A single loop valine sits at the heart of this site on an mRNA interferase from Acidobacteriota, with several side chains of a nanobody gathered around it.

Target: MATLVGGPPPPPQPWRGEIWFVPFPSDPPGKFERPVVVISPDTRNQHPRADTVLVVPLSTTVRSSPTHITMKPGETGLDYVCDIQAESITTIRKETLRRPRTATRRLGEAQIREIARCVVKALGFLPDGL

Starting nanobody: EVQLVESGGGLVQAGGSLRLSCVASGITIKNRQLAWYRQPPGNERDWVATITTENTYYADSVKGRFTVSRDNAKNTLYLQMNSLEPEDTATYYCWDVKGDIWGQGTLVTVSS

A model of the two together, with the target as the first chain:
Amino acid sequence: MATLVGGPPPPPQPWRGEIWFVPFPSDPPGKFERPVVVISPDTRNQHPRADTVLVVPLSTTVRSSPTHITMKPGETGLDYVCDIQAESITTIRKETLRRPRTATRRLGEAQIREIARCVVKALGFLPDGL
Amino acid sequence: EVQLVESGGGLVQAGGSLRLSCVASGITIKNRQLAWYRQPPGNERDWVATITTENTYYADSVKGRFTVSRDNAKNTLYLQMNSLEPEDTATYYCWDVKGDIWGQGTLVTVSS
């Protein structure tokens, strides 16, 4: 990866489907990191001038919902059951992304499409053709 | 201080049953994700079972034999283990996922 000459190190450039963590500034370091899956296209994720990505959070509060996808331990690289909460899609600055303590896990294309369908449902539309 | 304390382990013959308990203090277990893991001698910890607000989940190796449950009034997580096999021999741990708190473990030995 290219580095900027004479500047701070470049922010992470994630791949779509990767599980990353976002720390909250008001929390103690390392105690309130939130896992997210990157769902923006790689043309944005990997672009050197794009400062942000779209993410969907994962939650350990697992509740049935048409806009949630439940993942078993190991499927996200995390040791617990989690819901991918598509209705909580949000923009995150690349500089705030932190790598998991284990190797970064990446969801497959089928899972990314299912997340996209759940985002469409959260907007009140039928996800036909996704 | 948040604590999880496992009990109920012991020596049992293959085909037998045990019920493990995990008593929580310092947290209320209602609506929390709680898990059982086990560590066979000389091996890494393996996931066994998880209970969430709405559902239970099991590793393939224990499905149909093990049941996870909780008693909110006693603030206690249970693992009912039936049809035990020697391969189930391990130290069993409960885990509070949100708090990232582990118990000390309880040893289960299944003899042939």

That valine is the target's V81. Numbering runs sequentially along each chain rather than by an antibody scheme. Nothing here is measured: all structures and binding effects are computed predictions. Each candidate makes one substitution in the template, the best design so far, and is compared with it.

Q: The nanobody's T52, in CDR2, rests against the target's V62 and V81. If you are deciding whether to order T52W, should you expect better or worse binding?

A: Far worse; predicted binding drops sharply. The candidate has no reliable pose. The space beside these valines may suit threonine's compact shape and leave no room for an indole.

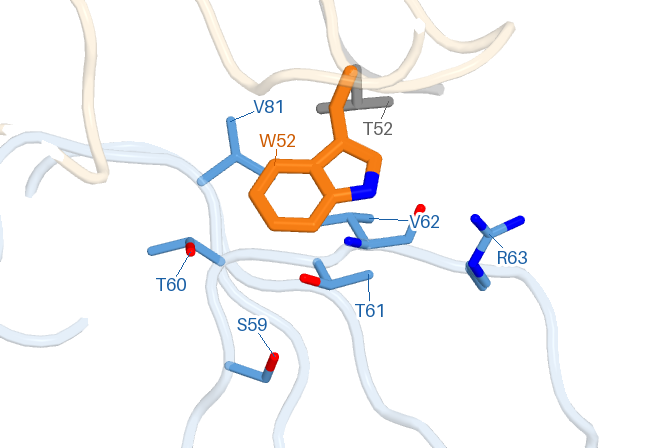
T52W laid onto the template's pose near V62 and V81, with the old side chain gray, the new one orange and target residues blue. Dashes in these pictures mark polar contacts in a single prediction; the description keeps to bonds found in a majority of the models.

Q: Y57, also in CDR2, lies against the target's T70 and V81. Does Y57N give better predicted affinity than the template has?

A: No, much poorer. The model cannot place this candidate with confidence. A short amide probably cannot cover the surface that the aromatic ring spans.

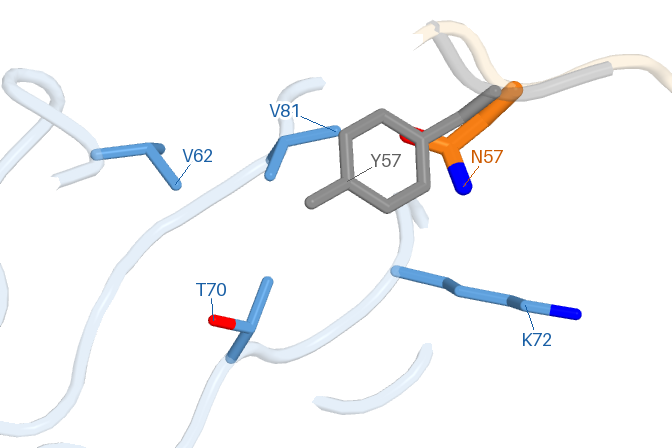
Y57N with the target's V62, T70, K72 and V81.

Q: T50 in CDR2 leans on the target's V81. Is T50S modelled as a weaker or stronger partner?

A: Stronger, it appears, and it becomes the template. Serine, one methyl smaller, only grazes V81. Less contact does not itself explain a gain, though the freed space may let neighbouring side chains settle.

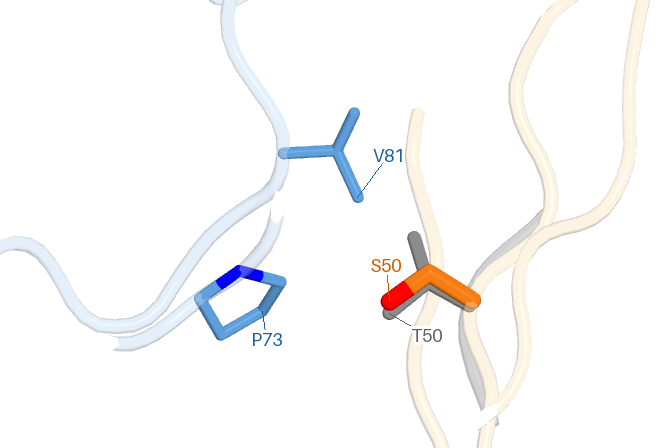
T50S with the target's P73 and V81.

Q: Q33 in CDR1 hydrogen-bonds to the target's backbone at T60 and V81 and also presses against V81. Is Q33F predicted to improve on the template?

A: No, it is a long step backward, with no dependable pose. Phenylalanine cannot make those hydrogen bonds, so the likely cost is losing an amide that reaches the target's backbone.

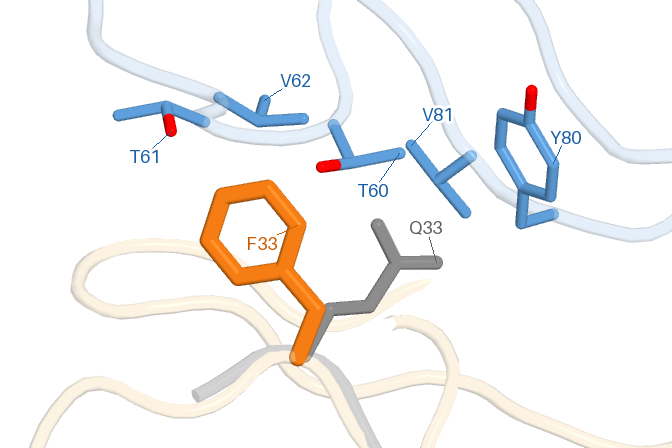
Q33F laid onto the template's pose near the target's T60, Y80 and V81.

Q: K30 in CDR1 has no lasting contact with the target. Does K30S weaken predicted binding?

A: Yes, it comes out weaker. Serine makes no lasting contact either, so the contacts leave this result unexplained.

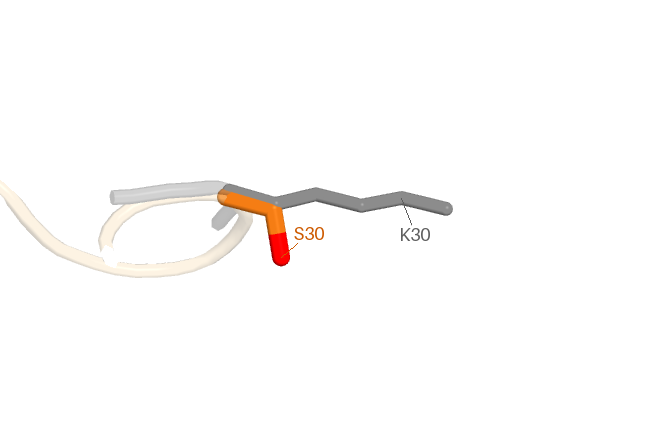
K30S, with no target residue close enough to be drawn.

Q: W95 in CDR3 lies against the target's D79 and Y80. Would the predictions prefer W95F over the template?

A: No, they prefer the template by far. The candidate's placement is uncertain. Phenylalanine is still aromatic, but it is shorter and has no polar group, which may matter beside an aspartate.

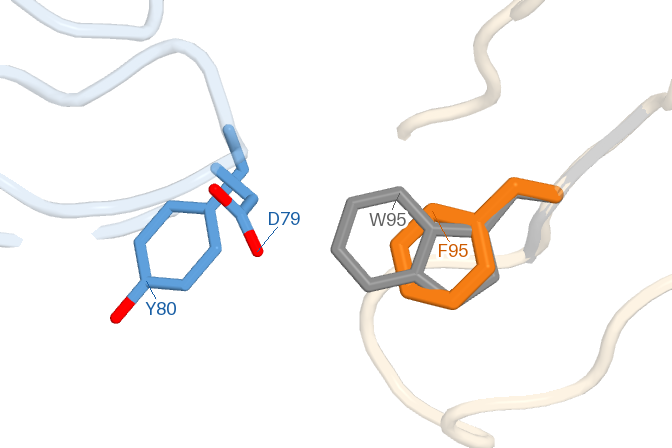
W95F laid onto the template's pose beside the target's D79 and Y80.

Q: Return to Q33, with its hydrogen bonds to the backbone of the target's T60 and V81. Should you expect Q33N to bind better or worse?

A: Much worse, by prediction, and no trustworthy pose emerges. Asparagine keeps the amide but is one methylene shorter. Together with Q33F, this suggests that the position needs both the polar group and the reach.

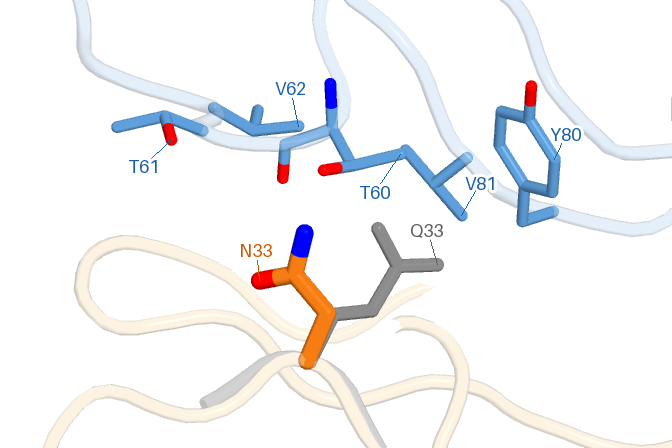
Q33N laid onto the template's pose near the target's T60, Y80 and V81.

Q: In the current template, T52 touches only the target's V62. Does T52S give better computed affinity?

A: No, far poorer, and the model settles on no clear pose. Serine keeps the hydroxyl, so the missing methyl probably matters for the fit against V62. The same trim that helps at position 50 is costly here.

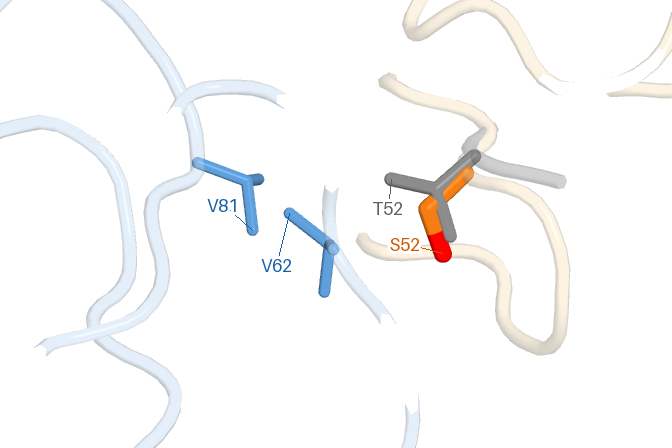
T52S with the target's V62 and V81.

Q: W95 covers the target's D79 and Y80. Is W95I predicted to be a weaker or stronger partner?

A: Much weaker, it appears, with no convincing pose. Like phenylalanine, isoleucine is shorter than tryptophan and wholly nonpolar. Hydrophobic character alone seems insufficient here.

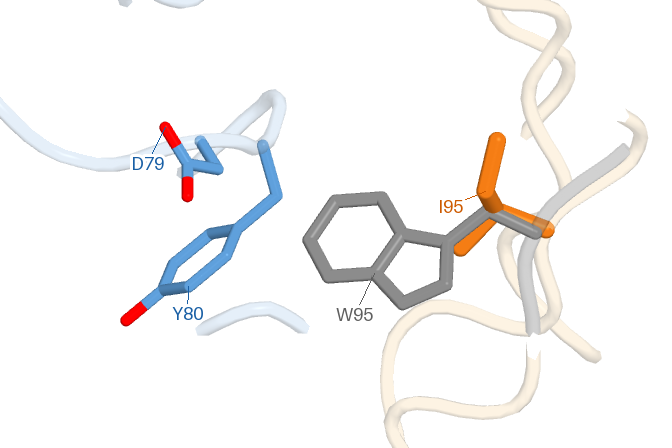
W95I with the target's D79 and Y80.

Q: With T52 resting on the target's V62, is T52L predicted to be an improvement?

A: No, it is a large step backward, and its position on the target is unresolved. Leucine might seem a natural partner for valine, but it is longer than threonine, branches farther out and lacks the hydroxyl. The fit apparently depends on those details.

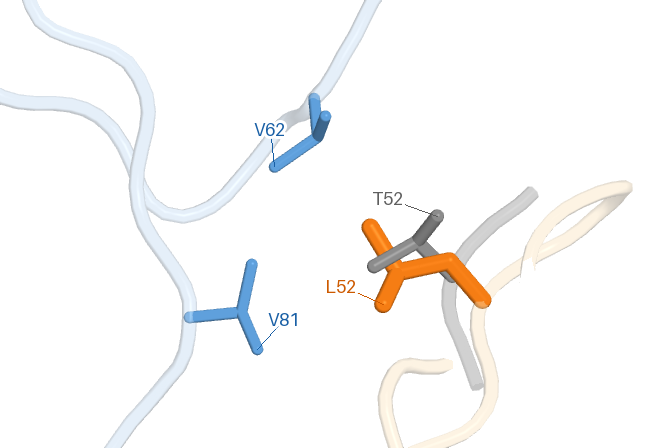
T52L with the target's V62 and V81.

Q: T52W comes up again, now in the template carrying T50S, where T52 contacts the target's V62. Does it weaken predicted binding?

A: Yes, greatly, and again there is no reliable pose. Any room freed at position 50 does not rescue it. With smaller and larger replacements all losing, threonine seems closely matched to this spot.

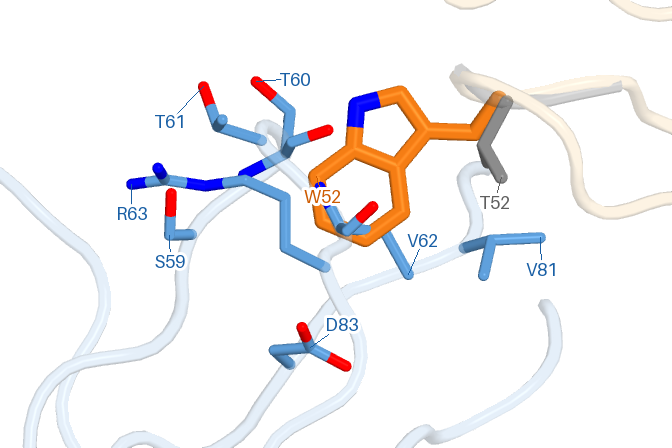
T52W laid onto the template's pose near the target's T60, V62, V81 and D83.

Q: E54 in CDR2 hydrogen-bonds to both the backbone and the side chain of the target's S64. Would the predictions prefer E54Y?

A: No, the template is modelled to bind far better, and the candidate cannot be placed with assurance. A carboxylate can accept several hydrogen bonds at once, an arrangement that tyrosine's bulky ring and single hydroxyl probably cannot reproduce.

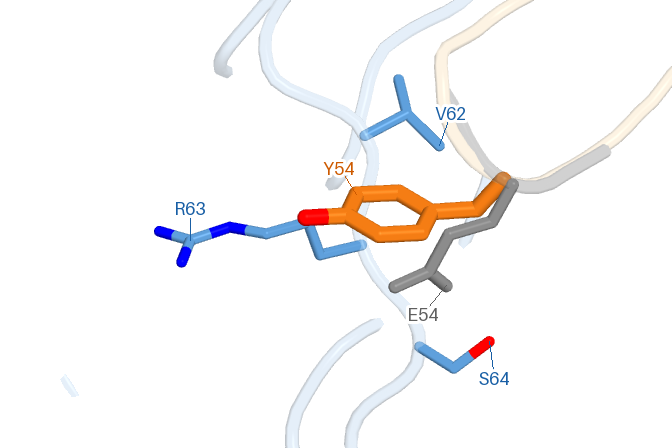
E54Y laid onto the template's pose near the target's V62, R63 and S64.

Q: V97 in CDR3 nestles against the target's T60 and Y80. Would you expect V97G to bind better or worse?

A: Far worse; predicted binding falls steeply, with no firm pose. Glycine removes the side chain that makes both contacts, and it may also loosen the loop.

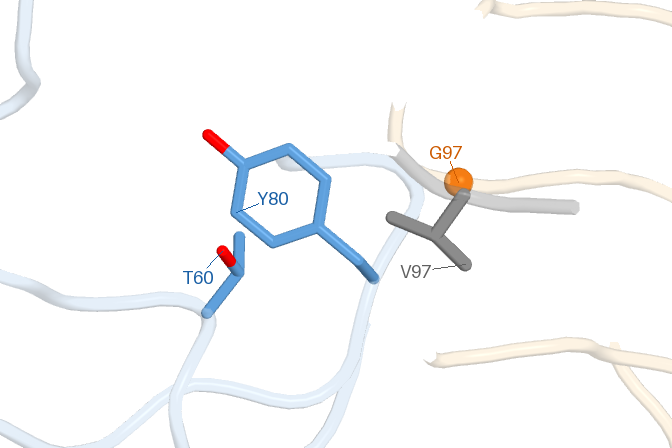
V97G with the target's T60 and Y80.

Q: W95 still sits against the target's D79 and Y80. Does W95R give better predicted affinity than the template has?

A: Yes, better, and it joins T50S in the template. Arginine forms a salt bridge with D79, while the packing on Y80 is lost. Its long, positively charged side chain likely gives the aspartate a partner that neither phenylalanine nor isoleucine can offer.

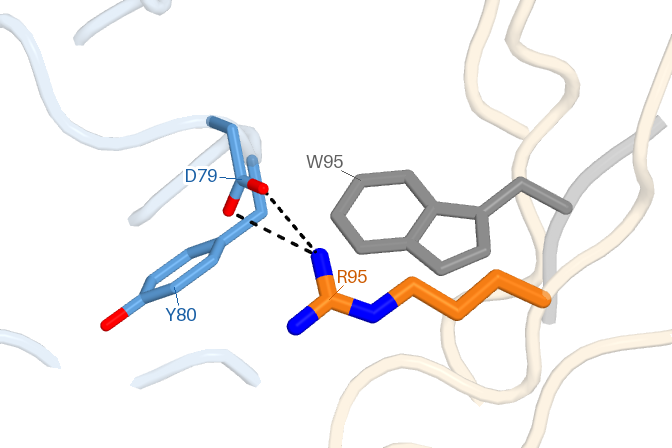
W95R with the target's D79 and Y80.

Q: In this template, Y57 spans the target's V62, T70 and V81. Is Y57S modelled as a weaker or stronger partner?

A: Weaker, it appears. Serine keeps only a faint touch on V81, so, as with asparagine, losing the broad ring is the likely cause. The drop is milder than for Y57N, but the templates differ, so the two are not directly comparable.

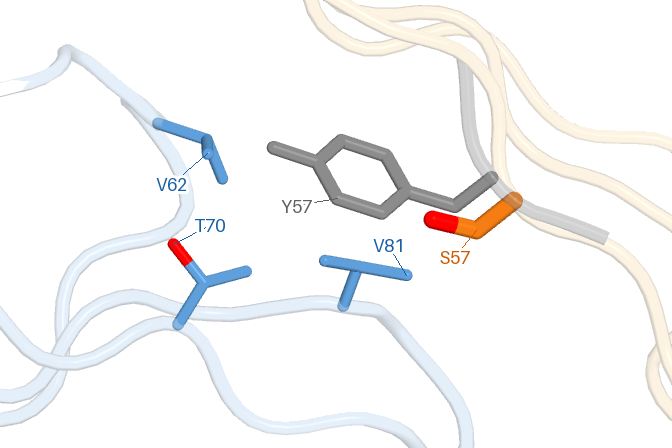
Y57S with the target's V62, T70 and V81.

The best design overall carries T50S+W95R. It is predicted to bind far better than the starting nanobody, with a confidently modelled interface.

Final nanobody: EVQLVESGGGLVQAGGSLRLSCVASGITIKNRQLAWYRQPPGNERDWVASITTENTYYADSVKGRFTVSRDNAKNTLYLQMNSLEPEDTATYYCRDVKGDIWGQGTLVTVSS

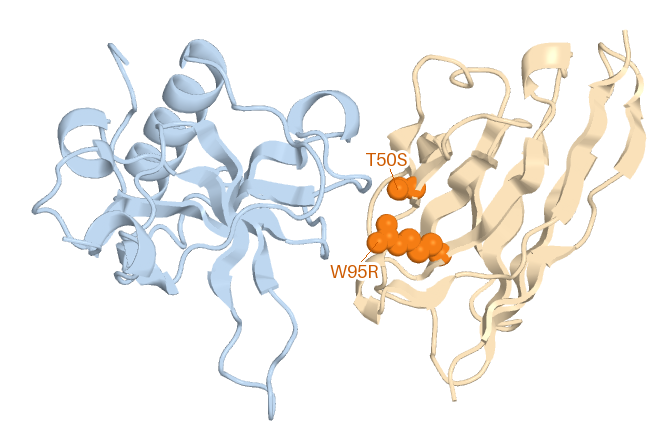
The whole final complex, with the target pale blue, the nanobody pale orange and the side chains that differ from the start as orange spheres.

For this target, the predictions favor close-fitting cover over its two valines, V62 and V81. On the nanobody, that means threonine at 52 against V62 and a broad tyrosine ring at 57 across both valines and T70, with a small serine at 50. Valine at 97 covers the target's T60 and Y80.

Around that cover, they favor well-placed polar partners: glutamine at 33 for the backbone of the target's T60 and V81, glutamate at 54 for S64 and alongside R63, and arginine at 95 for D79. Two framework residues, neither of them varied, complete the interface. Y37 hydrogen-bonds to the backbone of the target's D79, and W47 rests on P73 and V81.

The predictions argue against resizing position 52, shortening 33, putting rings at 33 or 54, shrinking 57 or 97, and placing a purely nonpolar side chain at 95. They also favor lysine over serine at 30, although no contact shows why.